# Editing a minibinder against the toxin RelE

The target is the bacterial addiction module toxin RelE.

Target sequence: MSDLVEVCVGKTFRVFMTKGVAKRFDKTDAKERARCRAWMMRFAEDGHELLDDTKLKNEGHFSTGDKAGTKVAVWAFKAWQLRVYGGVVPGNIFVCTEIDDSKKQNSADRDLLKAAAKKLAPYL

Starting binder sequence: MKNLTPEKKKEYDDKAFAYYYAKFLLEEALEKGSDSEDYKEKVKKLKEDARIKREDFEKFEKENQ

Structure prediction before any mutation:
């Protein structure tokens, strides 16, 4: 928890970013990050049900890299070119653990999804 | 908004967020539609909130360009 930045708090979830993601998020296009924050707040209030795949997409399950073979669902908040990856961890908490603000990095989406899952491990 | 102080950058970000969130809630409510009085009252409040936040954000943008 000491390496997390709180983004928003809603009725159902709290949304955090790792410090690395937060630092990069702050440098993204202002209107893109404002839209992502809006989706994160909607998620914090009512979960994923009211967000279609253009705003929040379940990208599948990926290994956290532990010996037990634990897998976690990785989700992407999406606003134009901006993607913020993360997942739900115990305590109704969503942690954003990867970010992509470039079209070139979309071609490597699987590696980012795997990295996002690995970075969720400390919070499970 | 490239030349803002850190304090003004935060204010810009918070106002943009407030507007986009209010706009999204309004759009979402309008897509559902309903004849109930509770729905009509909710939409009225969402329209007013979105208007206030839009005006506040746009004023900030104009004053800081």
């Amino acid at each position: 928890m000491s390496d997390l930045v709180e983004v928003c708090v809603g009725k159902t979830f709290r949304v955090f970013m790792t410090k690395g993601v937060a630092k990069r998020f702050d440098k993204t296009d202002a209107k893109e990050r404002a839209r992502c924050r809006a989706w994160m707040m909607r998620f914090a209030e009512d979960g994923h049900e009211l967000l279609d795949d253009t705003k929040l997409k379940n990208e599948g399950h990926f290994s956290t890299g532990d010996k037990a073979g634990t897998k976690v669902a990785v989700w992407a908040f999406k606003a134009w070119q901006l993607r913020v990856y993360g997942g739900v961890v115990p305590g109704n908490i969503f942690v954003c653990t990867e970010i992509d603000d470039s079209k070139k990095q979309n071609s490597a989406d699987r590696d980012l999804l795997k990295a996002a899952a690995k970075k969720l491990a400390p919070y499970l | 908004m490239k030349n803002l102080t850190p304090e003004k950058k935060k204010e810009y970000d918070d106002k943009a967020f407030a507007y986009y969130y209010a706009k999204f809630l309004l759009e979402e409510a309008l897509e559902k539609g309903s004849d109930s009085e509770d729905y009509k009252e909710k939409v009225k409040k969402l329209k007013e909130d979105a208007r206030i936040k839009r005006e506040d954000f746009e004023k900030f943008e104009k004053e800081n360009q």

All structures and binding effects described here are computed predictions, not measurements.

## Round 1: E28N

With E28N, computed binding goes down. Glu28, in the binder's first helix, forms a salt bridge with the target's Arg42, whereas the shorter, neutral Asn28 only grazes Arg42 and the target's Leu50. Losing the charge pair probably explains the decline. The starting sequence remains the working design.

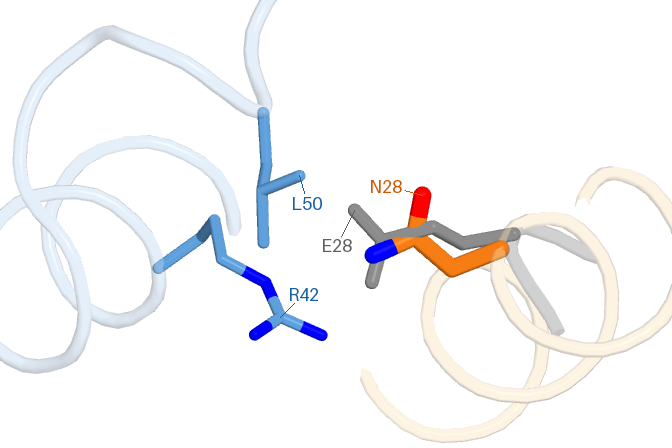
E28N beside the target's Arg42 and Leu50, with the old side chain in gray, the new one in orange and target residues in blue. In every panel, a dashed line is a polar contact in that particular model; the discussion ignores those that don't recur across predictions.

## Round 2: D14N

D14N is computed to be favorable. In the binder's first helix, Asp14 forms a salt bridge with the target's Arg37, and Asn14 replaces it with a hydrogen bond. The amide may keep a useful polar contact while easing repulsion from the binder's neighboring Asp13. D14N joins the working design.

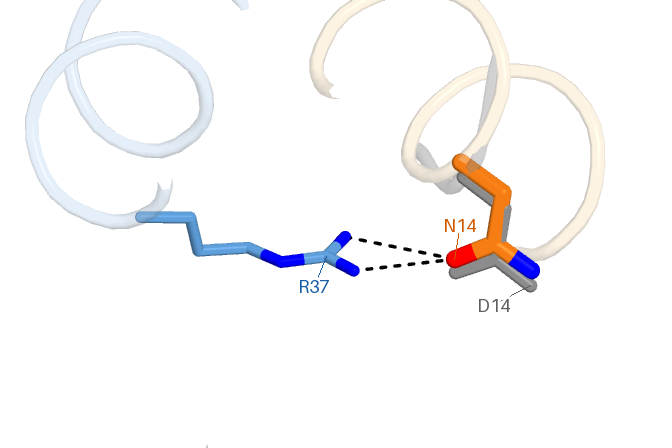
D14N next to the target's Arg37.

## Round 3: E61H

E61H is expected to hurt binding. Glu61, in the binder's second helix, pairs with the positive charge of the target's Lys31. Histidine, mostly neutral, finds no lasting contact, and the binder's Phe57 also stops resting against Lys31. The edit seems to disturb how this helix meets the target, and it is dropped.

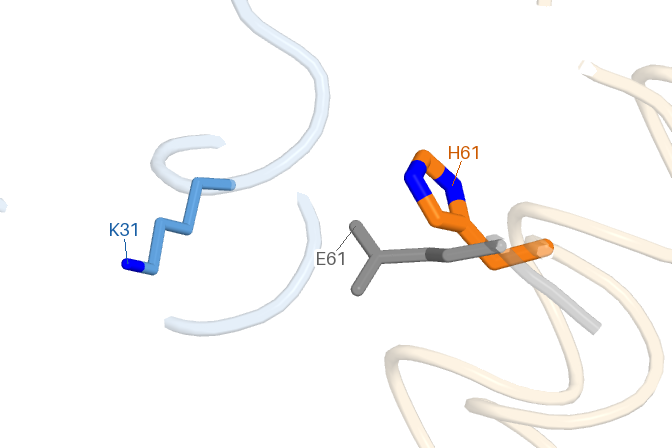
E61H with the target's Lys31.

## Round 4: F17D

Computed binding is about unchanged by F17D. Phe17, in the binder's first helix, lies against the target's Arg37, Ala38 and Met41. With Asp17 the binder docks differently, and the new side chain touches the target's Trp39 and forms salt bridges with its Arg42 and Lys55.

These charge pairs may offset the lost ring, so the even outcome does not show that aspartate suits the original site. The working design keeps Phe17.

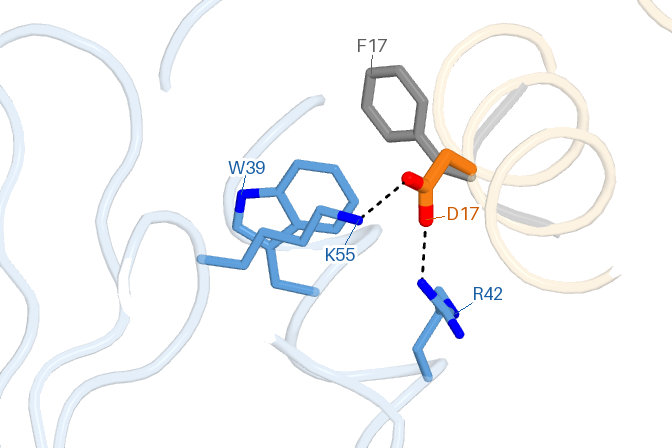
F17D with the target's Trp39, Arg42 and Lys55, the old binder overlaid on the new pose.

## Round 5: F17R

F17R sends computed binding sharply down. The binder's Phe17 covers a largely nonpolar patch formed by the target's Ala38, Met41 and the stem of Arg37. The variant cannot be placed reliably, so its contacts are unknown. Arginine plausibly fits that patch poorly and brings positive charge to an already basic surface. Phe17 stays.

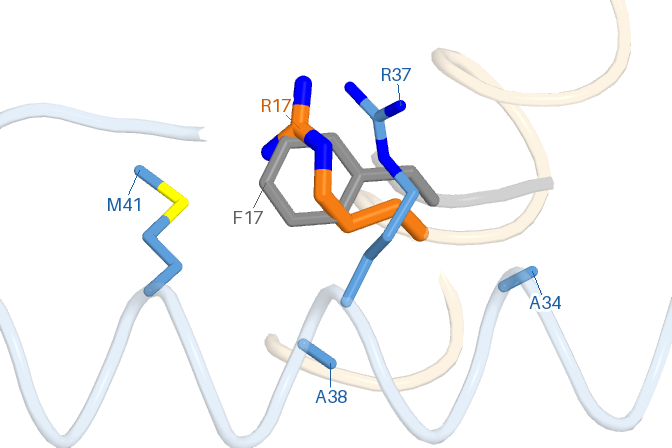
F17R with the target's Ala34, Arg37, Ala38 and Met41.

## Round 6: L25F

L25F is computed to be strongly unfavorable. Both Leu25 and Phe25, in the binder's first helix, lean on the target's Arg42, but contacts change elsewhere. The binder's Phe24 leaves the target's Leu51, and the binder's Phe57 and Glu61 disengage from the target's Lys31. The larger ring may shift how the whole binder sits. Leu25 is retained.

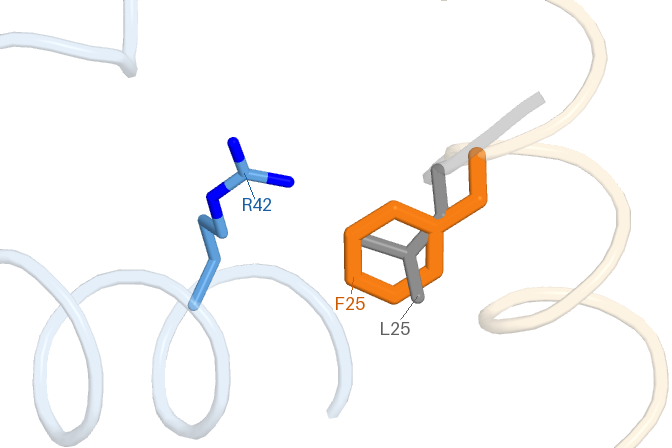
L25F beside the target's Arg42.

## Round 7: E61Y

E61Y is expected to hurt binding badly. The binder's Glu61 offers a carboxylate to the target's Lys31, while tyrosine offers a bulky, neutral ring, and no dependable bound arrangement emerges. Both size and charge could matter, though there are no new contacts to separate them. The working design is unchanged.

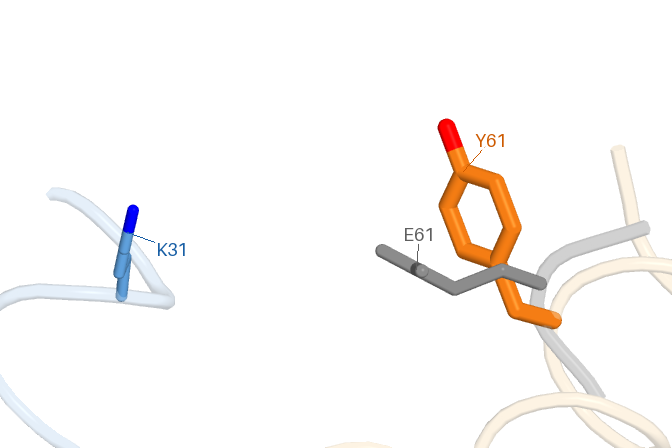
E61Y with the target's Lys31.

## Round 8: D13Q

Computed binding goes down steeply with D13Q. Asp13, in the binder's first helix, forms a salt bridge with the target's Arg33 and a backbone hydrogen bond with its Arg37, but also lies near the target's negatively charged Asp26. With glutamine, the binder's placement becomes uncertain. The negative charge is apparently worth more than any relief from that repulsion, and the edit is discarded.

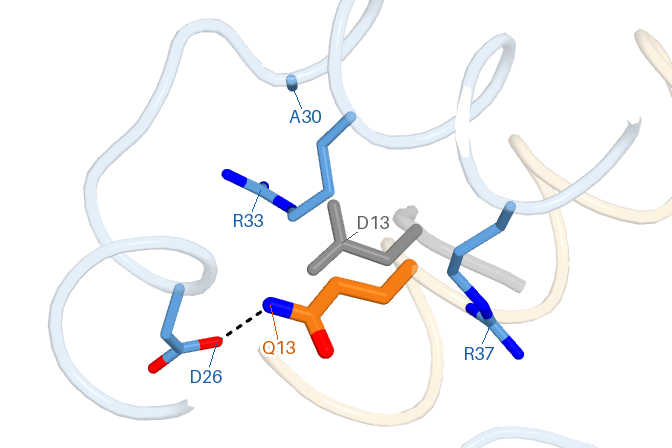
D13Q with the target's Asp26, Ala30, Arg33 and Arg37.

## Round 9: F17I

F17I is computed to be highly unfavorable. The binder's Phe17 spans the target's Arg37, Ala38 and Met41, whereas the isoleucine variant yields no trustworthy complex. Being hydrophobic is evidently not enough: a smaller, branched side chain may fail to cover the surface that a flat ring does. Phe17 remains.

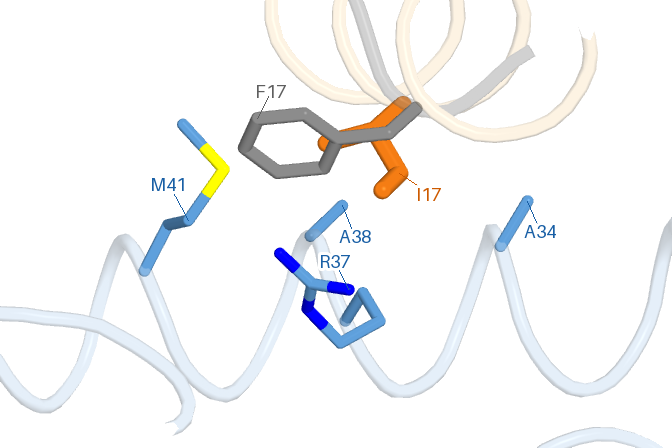
F17I with the target's Ala34, Arg37, Ala38 and Met41.

## Round 10: N14S

N14S brings computed binding down. The binder's Asn14 hydrogen-bonds to the target's Arg37, but Ser14 holds no consistent contact, and the backbone hydrogen bond between the binder's Asp13 and that arginine also disappears. Serine is probably too short, which suggests that neutrality alone does not account for asparagine's advantage. Asn14 is kept.

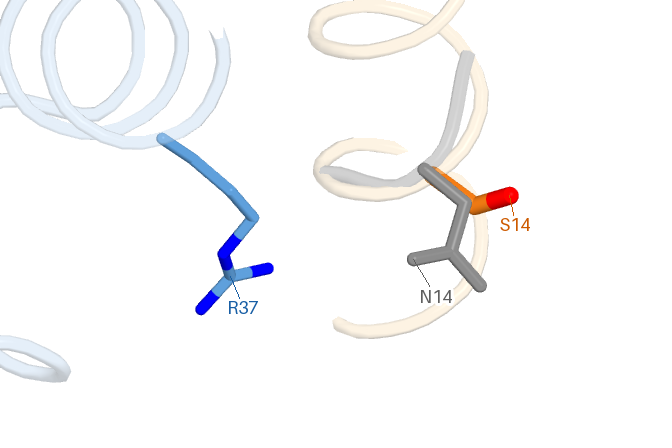
N14S and the target's Arg37.

## Round 11: E61W

With E61W, computed binding goes far down. Tryptophan removes the charge that links the binder's Glu61 to the target's Lys31, and the variant has no well-defined position on RelE. Histidine, tyrosine and tryptophan all fare worse than glutamate, the larger rings especially, so bulk may be poorly tolerated here. Glu61 stays.

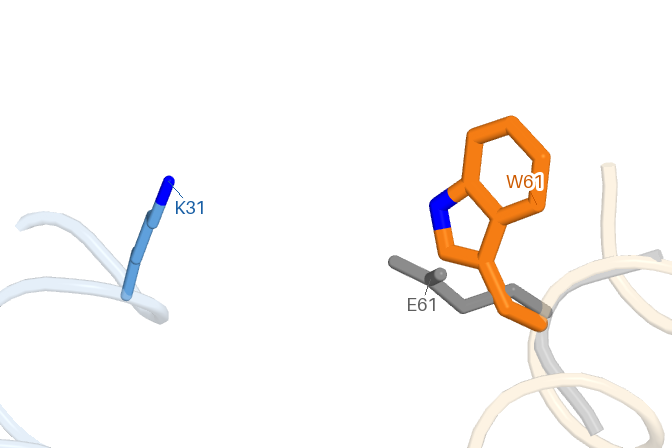
E61W with the target's Lys31.

## Round 12: L25I

L25I is expected neither to help nor to hurt appreciably. The binder's Ile25 rests against the target's Arg42, as Leu25 does. Set beside L25F, this suggests that the position accepts a change in branching more readily than a large ring. The working design keeps Leu25.

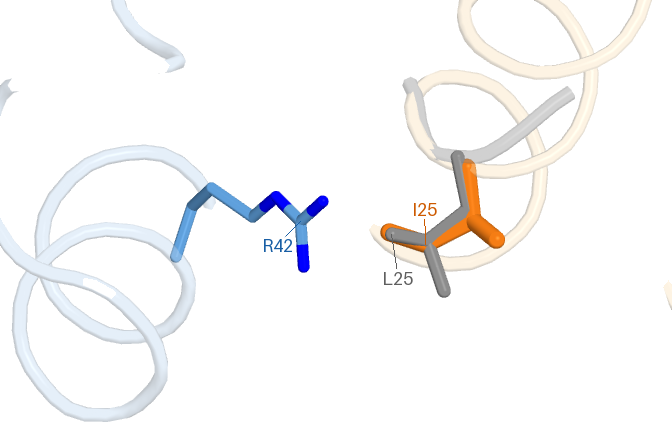
L25I beside the target's Arg42.

## Round 13: F57L

F57L leaves computed binding about level. Phe57, in the binder's second helix, lies against the target's Lys31. Leu57 makes no persistent contact, and the salt bridge from the binder's Glu61 to that lysine is lost too.

These contacts therefore look dispensable, and their loss alone does not explain the results of L25F or the edits at position 61. F57L is not carried forward.

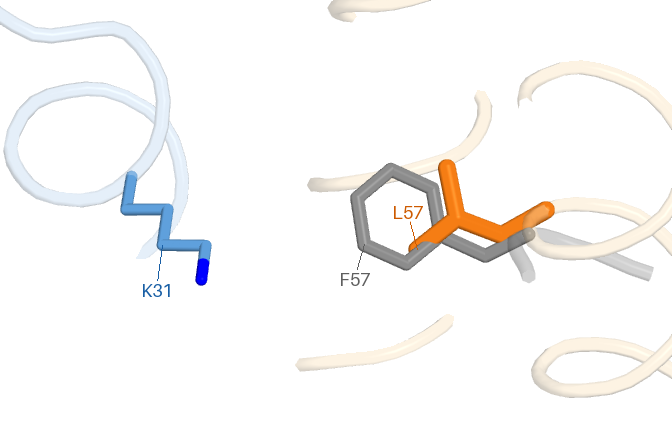
F57L with the target's Lys31.

## Round 14: D13E

With D13E, computed binding goes up sharply. The binder's Asp13 pairs with the target's Arg33, has a backbone hydrogen bond with its Arg37 and sits near its Asp26. Glu13, longer by a methylene group, forms salt bridges with both arginines, nestles against the target's Arg33 and Ala34, and no longer crowds Asp26.

Nearby, the binder's Tyr12 gains contact with the target's Lys31, and the binder's Phe17 with Ala34. The binder's Lys9 gives up its hydrogen bond and salt bridge with Asp26 but escapes the like charge of Arg33, while the binder's Lys10 comes close to that of Arg37.

Glutamine has a similar length and fares poorly, so the gain probably requires reach and negative charge together. The working design now carries D13E+D14N.

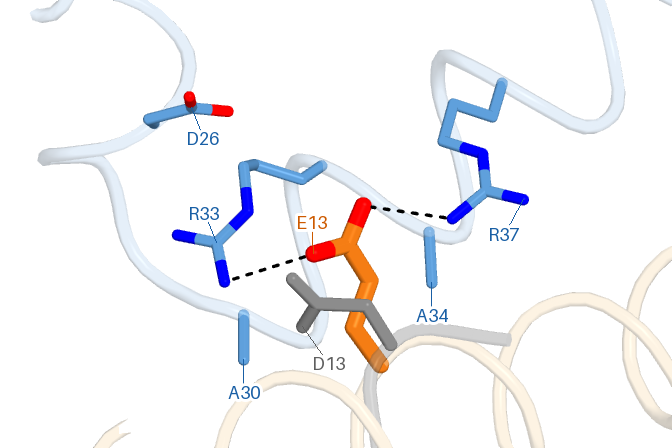
D13E with the target's Asp26, Ala30, Arg33, Ala34 and Arg37.

## Round 15: F24Q

F24Q is expected to help binding. Phe24, in the binder's first helix, sits among the target's helical Trp39 and Arg42 and its loop residues Leu51 and Lys55. Gln24 preserves that packing and adds hydrogen bonds to Lys55 and the backbone of the target's Leu50. The amide likely satisfies polar groups that a phenyl ring cannot.

Elsewhere, the binder's Glu27 gains a salt bridge with Lys55, and its Glu28 approaches the like-charged Asp46 of the target. The binder's Asn14 loses its hydrogen bond to the target's Arg37, and the binder's Phe17 leaves the target's Ala34. The working design becomes D13E+D14N+F24Q.

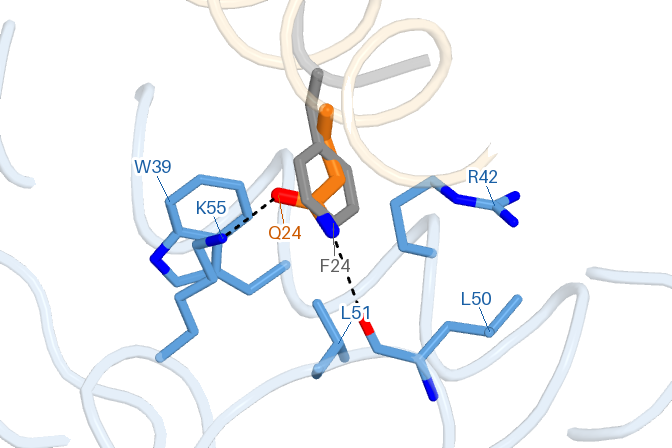
F24Q with the target's Trp39, Arg42, Leu50, Leu51 and Lys55.

## Round 16: F17N

F17N is expected to hurt binding severely. It removes the binder's ring from the target's Arg37, Ala38 and Met41, and no reliable docking is found. Asparagine is probably too small and polar for that patch, and it lacks the charge that may support aspartate's alternative pose. Phe17 is retained.

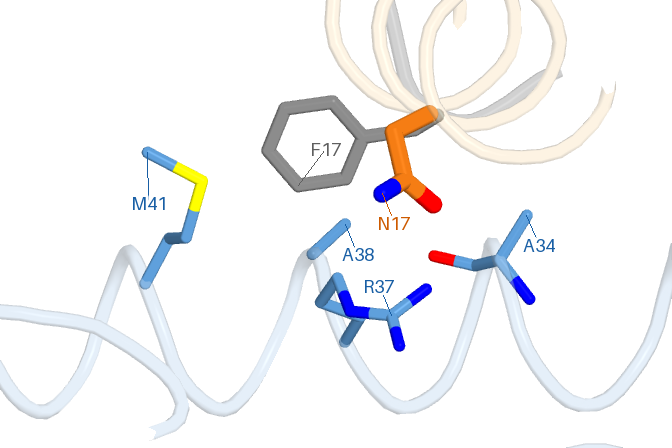
F17N with the target's Ala34, Arg37, Ala38 and Met41.

## Round 17: Y21K

Y21K is computed to be very unfavorable. Tyr21, in the binder's first helix, presses against the target's Met41 and Arg42, while the lysine variant's placement is too uncertain to assign contacts. Losing the ring and adding positive charge near Arg42 could both contribute. The edit is set aside.

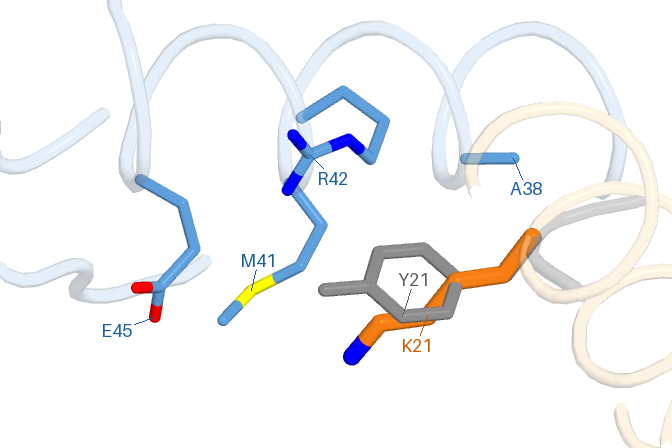
Y21K with the target's Ala38, Met41, Arg42 and Glu45, the variant overlaid on the earlier design's pose.

## The final design and what RelE wants from a binder

The best design overall is D13E+D14N+F24Q, whose computed binding is far above that of the start and whose interface is predicted with confidence.

Final binder sequence: MKNLTPEKKKEYENKAFAYYYAKQLLEEALEKGSDSEDYKEKVKKLKEDARIKREDFEKFEKENQ

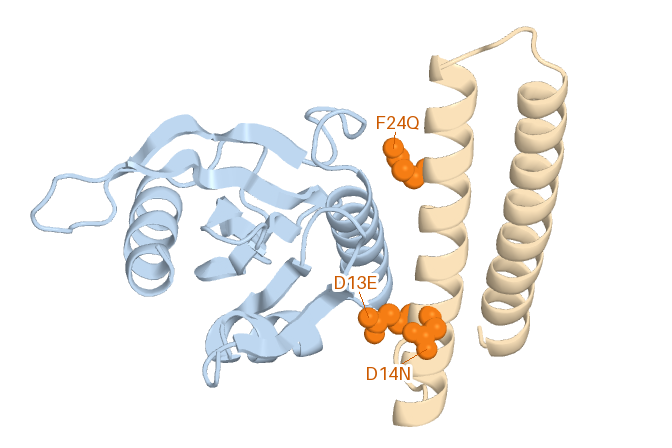
The whole final complex, with the target in pale blue, the binder in pale orange and side chains that differ from the start as orange spheres.

The predictions favor an interface carried by the binder's first helix, with an aromatic center. The binder's Phe17 and Tyr21 cover the target's helix from Arg37 to Arg42, and no replacement tried improves on them. The binder's Tyr12 and Tyr20 extend the packing toward the target's Lys31, although neither is tested.

Around this center, the predictions favor acidic and polar side chains with enough reach. Binder position 13 prefers glutamate, for the target's Arg33 and Arg37, as does position 28, for the target's Arg42. Glutamine at position 24 combines packing with hydrogen bonds to the target's loop. Asparagine is the preferred residue tried at position 14, though its hydrogen bond is absent from the final model, and position 25 accepts leucine or isoleucine.

The predictions argue against positive charge at binder positions 17 and 21, isoleucine or asparagine at 17, neutral amides in place of the acids at 13 and 28, and rings at 25 and 61. The second helix's contacts with the target's Lys31 appear secondary, yet glutamate remains the favored choice at position 61.